Computed steps toward a stronger minibinder for a MerR family transcriptional regulator

The target is a MerR family transcriptional regulator from Hyphomicrobiales; the sequence shown may be one domain of it.

Target sequence: MPTYAERCFSVEEAASLAGLRRGNLDVIIHRLKDGAECLFAGKRGGRRWFSIKDITVLAVARELERSGMVLLTAVAAAFEHLQQPPDPDAILIVPVGTVSTRSGRIIADRDVARLLVEKSQTLIPIGAIAGRVTEACAEMYKNAA

Starting binder, 66 residues: PVKLEDFSPAQKFTLHILLAQNGSYRRKYGLSDEEFIEFFFEEYGIDADDFSDEQLEAMVDYLRQQ

This is the structural model for those sequences.
């Protein structure tokens, strides 16, 4: 079982594990440029490698982008909140239409029913997503040959 | 002075993308450091209020080191 930040998954594996078509992942990587390489999916031996952390960032960023967030902002926001594995019950709350990566916050799923907000919010179950990605990564790692 | 470790993870991510774009856009359009940061924020849909004035000043300094 690799650690959260250990980069051992190929680009093809990372796309599958993040729920992305390979071409969509290629576009994301292109938009991030080599300048973000130390922070995201570093190169080794001419090939790009992904960690459980990197894959989880992609999966969460996809959900944020589908909710209307611009790609770079979605990846940055996911990256902000996934530096460590989230609690299984963590919900990321982001105001609808935000252009800010700083407006998101984490609450426990048990607190959703009493949430008081003045603006529409996107709720992303980052704890559940991270758990499913970790489980899928563990399964793929076990079967690697 | 503001250090890189004083940036949040999201801010660091954005800064690294900015630095990667510097040579391409700056040379092509002849932008000053401040003009480039404004162009980058507009082009990529980034909220300048994500950064403090001190952080924005530090970002200019990082561009000059390139």
């Amino acid at each position: 079982m690799p650690t959260y930040a250990e980069r051992c998954f190929s680009v093809e594996e990372a796309a599958s594990l993040a729920g992305l078509r390979r071409g969509n992942l290629d576009v994301i990587i292109h938009r991030l440029k080599d300048g973000a390489e130390c922070l995201f999916a570093g190169k080794r031996g001419g090939r790009r490698w992904f960690s459980i952390k990197d894959i989880t960032v992609l999966a969460v960023a996809r959900e944020l982008e589908r909710s209307g967030m611009v790609l770079l902002t979605a990846v940055a926001a996911a990256f902000e909140h996934l530096q460590q594995p989230p609690d299984p019950d963590a919900i990321l709350i982001v105001p609808v239409g935000t252009v800010s990566t700083r407006s998101g916050r984490i609450i426990a799923d048990r607190d959703v029913a009493r949430l008081l907000v003045e603006k529409s919010q996107t709720l992303i179950p980052i704890g559940a997503i991270a758990g499913r990605v970790t489980e899928a990564c563990a399964e793929m790692y076990k079967n690697a040959a | 002075p503001v250090k890189l470790e004083d940036f949040s993870p999201a801010q660091k991510f954005t800064l690294h993308i900015l630095l990667a774009q510097n040579g391409s856009y700056r040379r092509k359009y002849g932008l000053s450091d401040e003009e480039f940061i404004e162009f980058f924020f507009e082009e990529y849909g980034i909220d300048a209020d994500d950064f403090s004035d001190e952080q924005l000043e530090a970002m200019v300094d990082y561009l000059r080191q390139q």

Every structure and every outcome below is computed by a structural model, not measured, so read each effect as likely but unverified.

Step 1. Take the starting design as the baseline. What's the verdict on P9->R together with Q21->N in the binder?
Result: Unfavourable, with much weaker binding predicted. Both residues sit on the binder's helix 1. In the baseline, P9 rests against the target's F79, E80 and Q83, while Q21 lies against the target's K33. With both substitutions in place, the model finds no dependable position for either new side chain. One likely factor is that arginine puts a long, charged chain where a compact, nonpolar one sat beside F79. The pair was changed together, so the blame can't be divided. The baseline is unchanged.

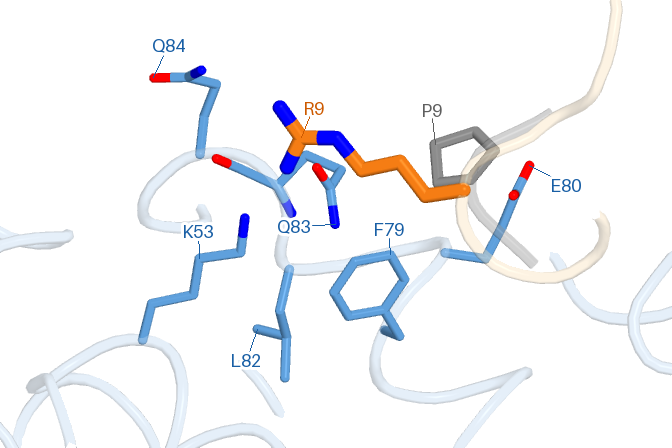
Close-up of P9->R, the variant laid onto the earlier design's pose, with the old side chain gray, the new one orange and the target's residues, including F79, E80 and Q83, blue. Each close-up shows one of several predicted models, with close polar atoms joined by dashes; only those that persist from model to model count as bonds in the text.

Step 2. Rate Y44->F plus F51->L in the binder as positive, negative or null for affinity.
Result: Negative, most likely, and by a large margin. Y44, on the binder's helix 2, packs against the target's L72. F51, in a loop, only grazes the target's R102. Once both are replaced, neither new residue has a trustworthy placement. Phenylalanine keeps tyrosine's ring but gives up its polar hydroxyl, which may matter here, though F51->L could equally carry some of the loss. Neither substitution is kept.

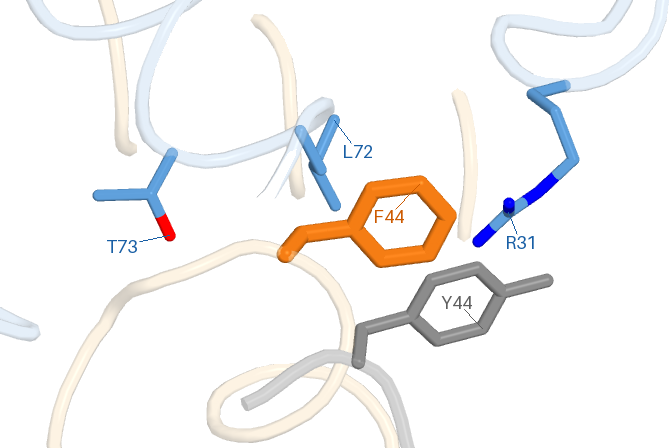
Close-up of Y44->F, the variant laid onto the earlier design's pose, with the target's R31, L72 and T73.

Step 3. Is binding better after S52->T and Y62->R in the binder, or not?
Result: Not. It's predicted to be worse, though the drop is not among the largest sizes. S52 is in a loop and Y62 is on helix 3, and neither has a lasting contact with the target in the baseline. The modelled variant gives no reliable arrangement to inspect, so the contacts leave this result unexplained. The baseline stands.

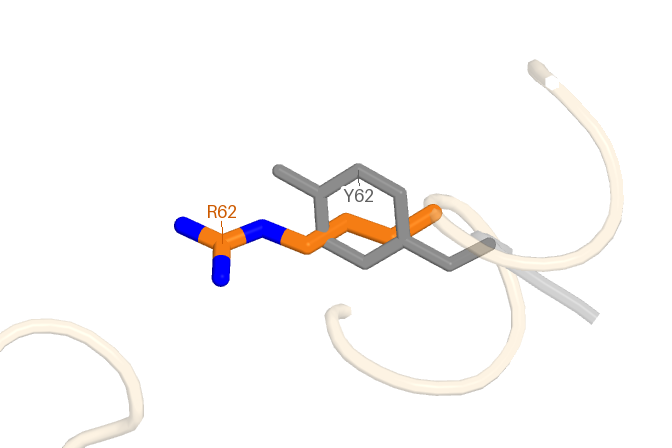
Close-up of Y62->R, the variant laid onto the earlier design's pose, with no target residue close enough to be drawn.

Step 4. Does the pair S8->N and A10->D impair binding of this binder to the target?
Result: Yes, binding is predicted to be badly impaired. S8, in the loop before helix 1, hydrogen-bonds to the target's E80. A10, on helix 1, packs against the target's A76 and E80, and its backbone also hydrogen-bonds to E80. The model can't settle the variant's contacts. A probable reason is charge: aspartate brings a negative group to a spot beside the negative E80. The part played by S8->N stays open, and both substitutions are dropped.

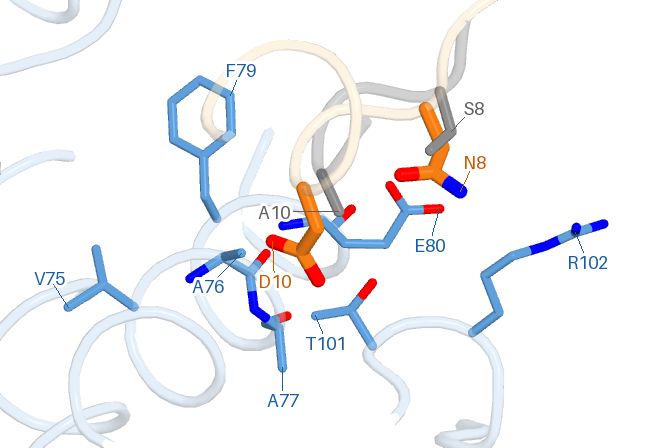
Close-up of A10->D and S8->N, the variant laid onto the earlier design's pose, with target residues including A76, E80 and T101.

Step 5. Would I17->V and D50->E leave the binder binding the target any differently from the baseline?
Result: Yes, far more strongly, by prediction. On helix 1, I17 packs on the target's L32, A36 and L72; V17 keeps L32 and L72 but gives up A36. In the loop near the target's S100 to R102, D50 hydrogen-bonds to S100, to T101 and to T101's backbone, with a backbone hydrogen bond of its own to R102. E50 lets go of S100, keeps the other three bonds and now packs on T101. Elsewhere in the binder, A10 gains packing on T101, F40 gains packing on L72, and E43 gains a backbone hydrogen bond to R31. Glutamate's longer side chain may suit this loop, but the two changes aren't separated. Both carry forward into the new baseline.

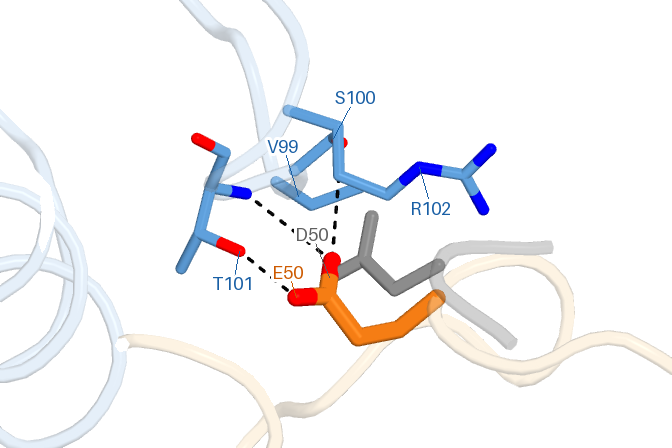
Close-up of D50->E, with the target's V99, S100, T101 and R102.

Step 6. My supervisor asked me to check this, so I'd be grateful for your help: is the version with T14->I and H16->N a better binder than the baseline?
Result: Yes, it's predicted to be the better binder. Both positions are on helix 1. T14 only brushes the target's L72 and A76, whereas I14 packs firmly on both. H16 packs on the target's C38, and N16 packs on L39 instead. One contact goes: E50's backbone hydrogen bond to R102. Isoleucine is larger and more hydrophobic than threonine, which probably suits L72 and A76, although the share due to H16->N is unknown. Both substitutions are kept, giving a new baseline.

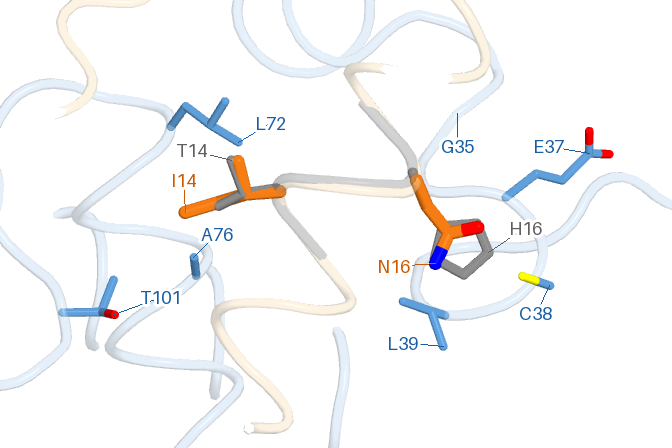
Close-up of H16->N and T14->I, with target residues including C38, L39, L72 and A76.

Step 7. What's the verdict on A10->L with E43->D in the binder?
Result: Unfavourable, with far weaker binding predicted. A10 now packs on the target's A76, E80 and T101, and its backbone hydrogen-bonds to E80. E43, on helix 2, forms a salt bridge with the target's R31 and a backbone hydrogen bond to it. The variant yields no firm placement for L10 or D43. Leucine is much bulkier than alanine, so crowding on helix 1 is a fair suspicion, but this step alone can't clear E43->D. The baseline is retained.

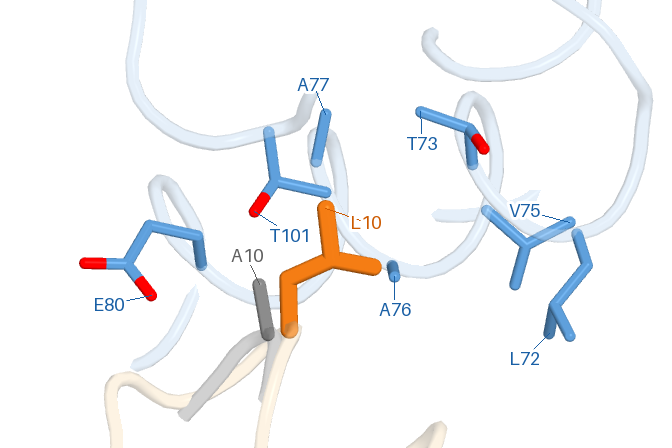
Close-up of A10->L, the variant laid onto the earlier design's pose, with target residues including A76, E80 and T101.

Step 8. Rate A10->L combined with Y44->F as positive, negative or null for affinity.
Result: Negative, most likely, and strongly so. A10 has the same contacts as in the previous step. Y44 of the binder now does more than it did at the start: it packs on the target's R31 and L72, and its side chain hydrogen-bonds to R31's backbone. Neither L10 nor F44 gets a dependable position. Phenylalanine has no hydroxyl with which to replace that hydrogen bond, a plausible cost on top of any from the bulkier leucine. Nothing is carried forward.

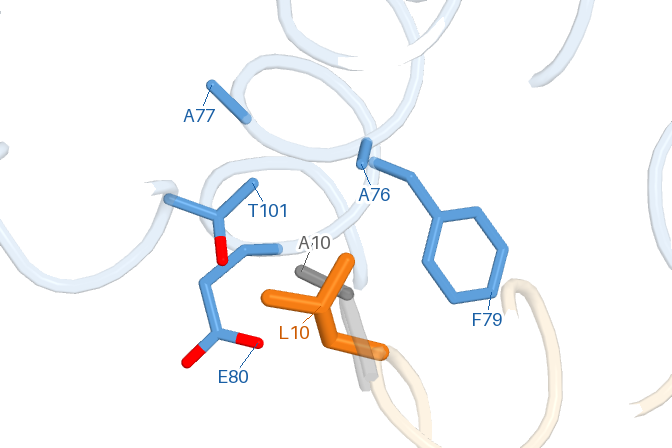
Close-up of A10->L, with the target's A76, A77, F79, E80 and T101.

Step 9. Is binding better after A10->D and G45->A, or not?
Result: Not. It's predicted to be much worse. A10 is the helix 1 residue set against the target's A76, E80 and T101. G45, in the loop after helix 2, just skims the target's V70 and T73. The model leaves both replacements without a clear position. As before with aspartate at 10, a second negative charge near E80 is a likely problem, but G45->A hasn't been tested apart from it. The baseline holds.

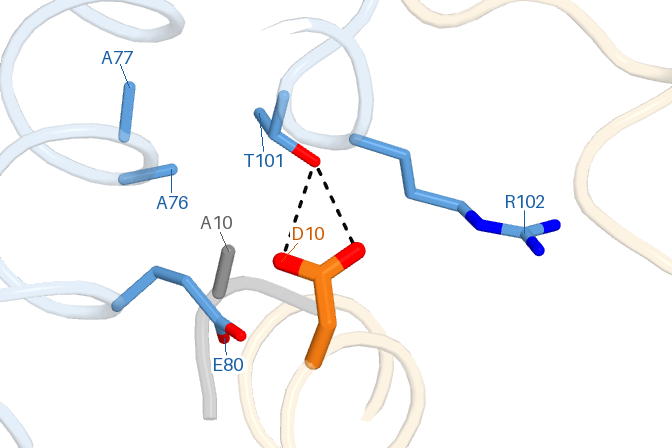
Close-up of A10->D, with the target's A76, A77, E80, T101 and R102.

Step 10. Does A10->V with F13->L impair binding of this binder to the target?
Result: Yes, binding is predicted to be severely impaired. F13, on helix 1, has the broadest contact of any binder residue, packing on the target's L32, A36, L39, F40, L72, V75, A76 and F79. A10 sits one turn earlier. No stable contacts can be read for V10 or L13. Leucine is hydrophobic too but lacks the aromatic ring, so it may fill this greasy patch less well; valine's extra size at 10 may also count. The baseline remains in place.

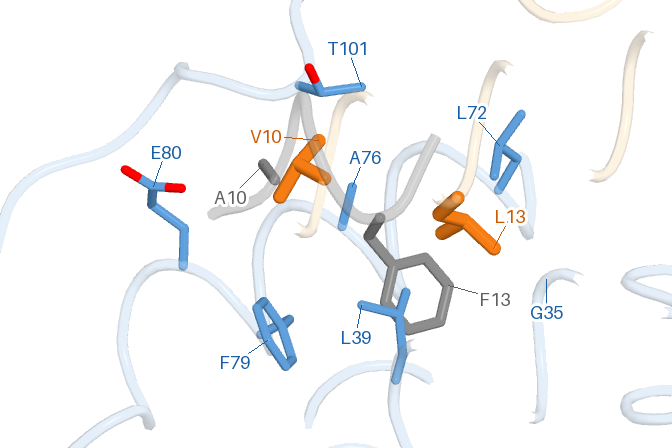
Close-up of F13->L and A10->V, with target residues including L39, L72, A76, F79 and E80.

Step 11. Would F40->N and Y44->S leave the binder binding the target any differently from the baseline?
Result: Yes, far more weakly, by prediction. Both residues are on helix 2. F40 packs on the target's L72, and N40 has no lasting contact. Y44's packing on R31 and L72 and its hydrogen bond to R31's backbone shrink, with S44, to a faint touch on V70 and L72. The binder's E43 also loses its salt bridge and backbone hydrogen bond to R31, while E50 gains a hydrogen bond to S100. Small polar side chains probably can't replace two aromatic ones beside L72. Both substitutions are discarded.

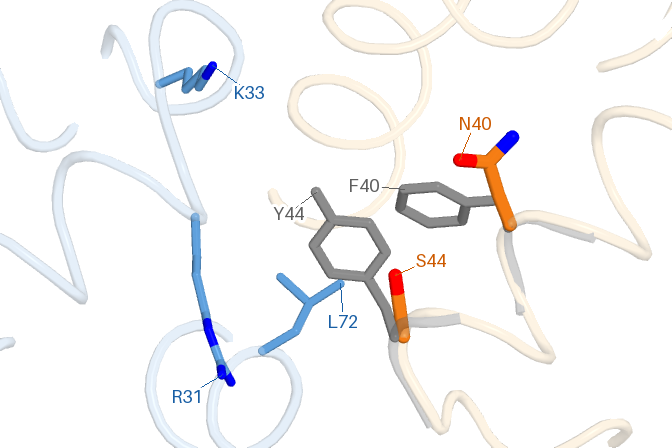
Close-up of Y44->S and F40->N, with the target's R31, K33 and L72.

Step 12. Another check for my supervisor, if you'd help: is the version with I46->V and D47->S a better binder than the baseline?
Result: Yes, it's predicted to be the better binder. These neighbours lie in the loop after helix 2. I46 packs on the target's L72, and the smaller V46 scarcely reaches it. D47 packs on the target's V99, and S47 does the same. On contacts alone, then, the gain isn't explained. Serine does remove a charge from beside the hydrophobic V99, which may help. Both changes are adopted, and the baseline moves on.

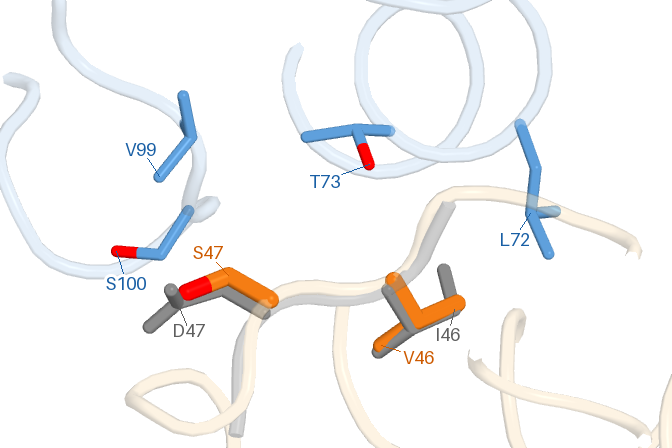
Close-up of D47->S and I46->V, with the target's L72, T73, V99 and S100.

Step 13. What's the verdict on S8->T with I37->V in the binder?
Result: Neutral. Binding is predicted to be about the same. S8 hydrogen-bonds to the target's E80, while T8 makes only slight contact with it. I37, on helix 2, has no steady contact with the target before or after. Threonine is still small and uncharged, which may be why position 8 tolerates it even as the hydrogen bond fades. With no gain, the baseline is left alone.

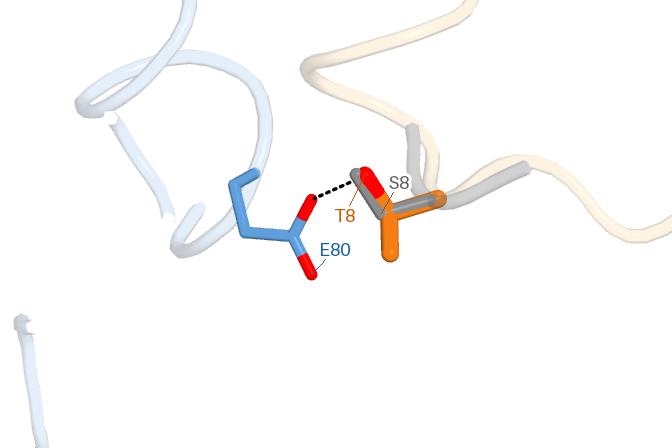
Close-up of S8->T, with the target's E80.

Step 14. Rate N22->A plus E43->D as positive, negative or null for affinity.
Result: Null, most likely. N22, near the end of helix 1, doesn't hold on to the target, and neither does A22. On helix 2, D43 keeps everything E43 has: the salt bridge with the target's R31 and the backbone hydrogen bond to it. Aspartate has the same negative charge, which probably preserves the pairing. This also casts light on step 7, where E43->D accompanied A10->L: the large loss there more likely came from leucine at 10. The baseline doesn't change.

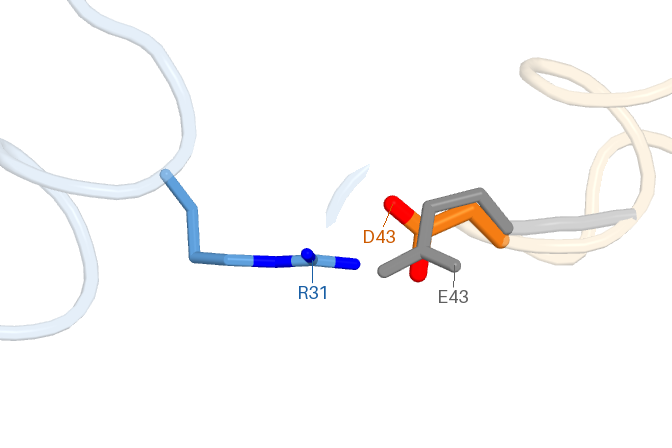
Close-up of E43->D, with the target's R31.

Step 15. Is binding better after S8->E and Y44->M, or not?
Result: Not. It's predicted to be far worse. E8 replaces a hydrogen bond to the target's E80 with a like charge close by. M44 keeps none of Y44's contacts with R31 and L72. The binder's V17 and F40 both lose their packing on L72, and E43 loses its backbone hydrogen bond to R31. There are gains, with D53 hydrogen-bonding to S100 and forming a salt bridge with R102, and E57 packing on V99, but they don't make up for the losses. Repulsion between E8 and E80 probably contributes, in a share that can't be fixed. Both are rejected.

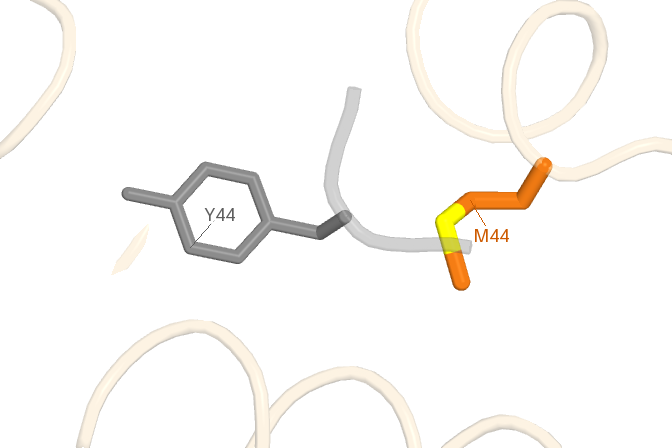
Close-up of Y44->M, the old binder laid onto the new pose, with no target residue close enough to be drawn.

Step 16. Does F39->Y with F40->L impair binding of this binder to the target?
Result: Yes, binding is predicted to be impaired, though less drastically than in the previous step. Both residues are on helix 2. F39 has no steady contact with the target, and Y39 has none either. F40 packs on the target's L72, and L40 loses that contact. Leucine is smaller than phenylalanine and has no ring, which may be why it falls short, though F39->Y isn't ruled out as a contributor. The baseline keeps both phenylalanines.

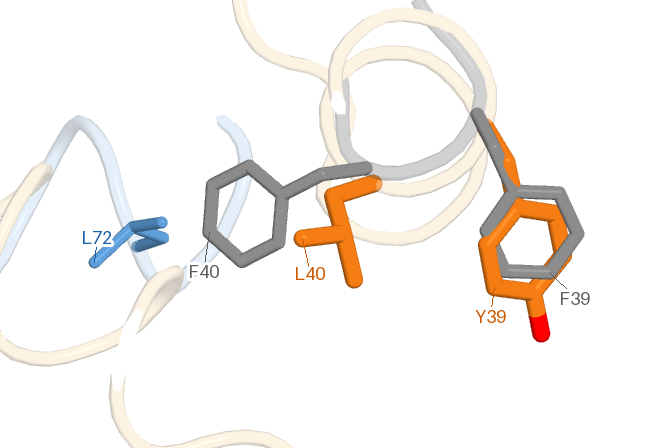
Close-up of F40->L and F39->Y, with the target's L72.

Step 17. Would F13->W and V46->W leave the binder binding the target any differently from the baseline?
Result: Yes, much more weakly, by prediction. F13 is the helix 1 residue buried among the target's L32, L39, L72, F79 and their neighbours. V46, in the loop, hardly meets L72. The model gives neither tryptophan a convincing position. Tryptophan is aromatic but larger than phenylalanine, so it may be too big for this patch; the equally bulky W46 could also be at fault. Neither is taken up.

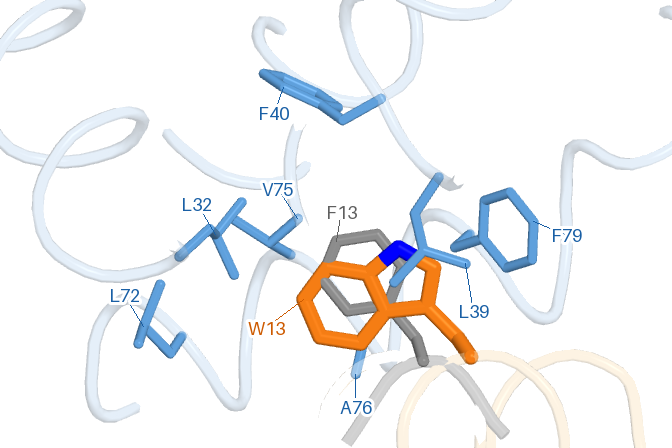
Close-up of F13->W, with target residues including L32, L39, F40, L72 and F79.

Step 18. One more for my supervisor, with thanks: is the version with G23->P and E42->A a better binder than the baseline?
Result: No, they're predicted to be on par. G23 is at the end of helix 1 and E42 is on helix 2. Neither has a steady contact with the target, and neither replacement gains one. That fits the flat outcome: the interface has little to lose here. The baseline stays.

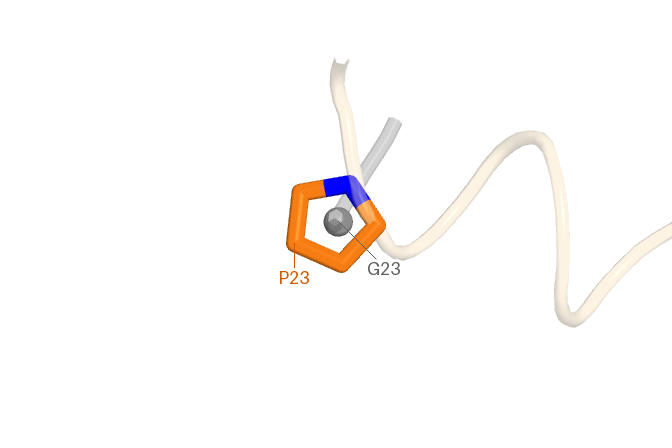
Close-up of G23->P, with no target residue close enough to be drawn.

Step 19. What's the verdict on S8->K with Y44->I in the binder?
Result: Unfavourable, with far weaker binding predicted. K8 barely meets the target's E80, where S8 hydrogen-bonds to it. I44 still packs on L72 but loses R31, both the packing and the hydrogen bond to its backbone. The binder's I14 and F40 also lose their packing on L72, and E43 loses its backbone hydrogen bond to R31. Isoleucine is hydrophobic but has no polar group to hold R31's backbone, a likely part of the cost. The baseline is unchanged.

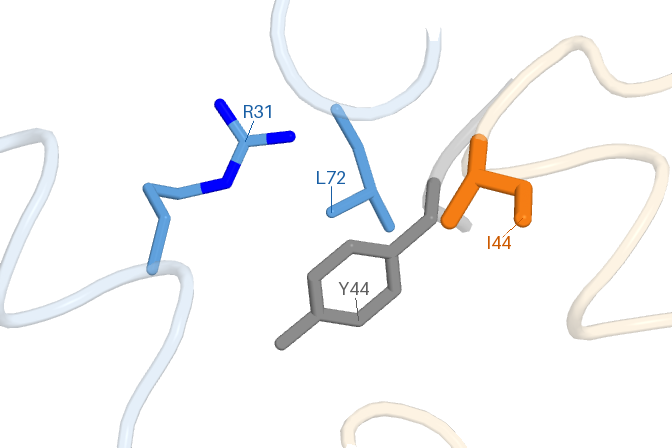
Close-up of Y44->I, with the target's R31 and L72.

The steps end here, and the best design is the baseline set in step 12. It differs from the start by T14->I, H16->N, I17->V, I46->V, D47->S and D50->E, and it is predicted to bind far more strongly than the starting design.

Final binder sequence: PVKLEDFSPAQKFILNVLLAQNGSYRRKYGLSDEEFIEFFFEEYGVSADEFSDEQLEAMVDYLRQQ

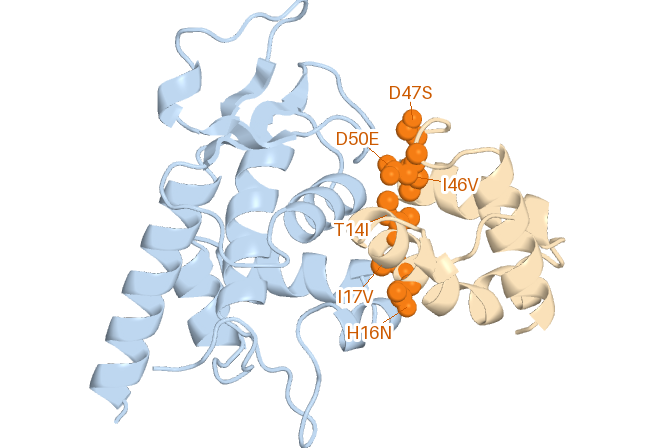
The whole final complex, with the target pale blue, the binder pale orange, and the side chains that differ from the start shown as orange spheres.

What does this target want from a binder? The predictions favor a helix 1 that sets hydrophobic side chains against the target's L32, L39, L72, A76 and F79. Position 13 is its centre and favors phenylalanine: leucine and tryptophan both came with large losses, each beside a second change. Position 10 favors alanine. Leucine, valine and aspartate all accompanied large losses, and the near-neutral E43->D makes leucine's share the clearest. Isoleucine at 14 and valine at 17 belong to improved designs, but neither was tested alone.

On helix 2, the predictions favor tyrosine at 44, where a ring meets L72 and a polar group reaches R31's backbone. Phenylalanine, serine, methionine and isoleucine all went with large losses, always in company. Position 40 favors phenylalanine over asparagine or leucine, with the same caution. Position 43 favors an acid facing R31, and glutamate and aspartate look interchangeable.

In the loops, glutamate at 50 is favored for reaching T101, and serine at 47 sits well by V99, though both arrived with partners. At position 8, serine or threonine is the safer choice. Glutamate and lysine there appeared only in much weaker designs that also changed Y44, but a negative charge near E80 is best avoided. Positions 22, 23, 37 and 42, which don't touch the target, accepted the changes tried. Distance is no guarantee, however: S52->T with Y62->R was predicted to weaken binding without any contact to explain it.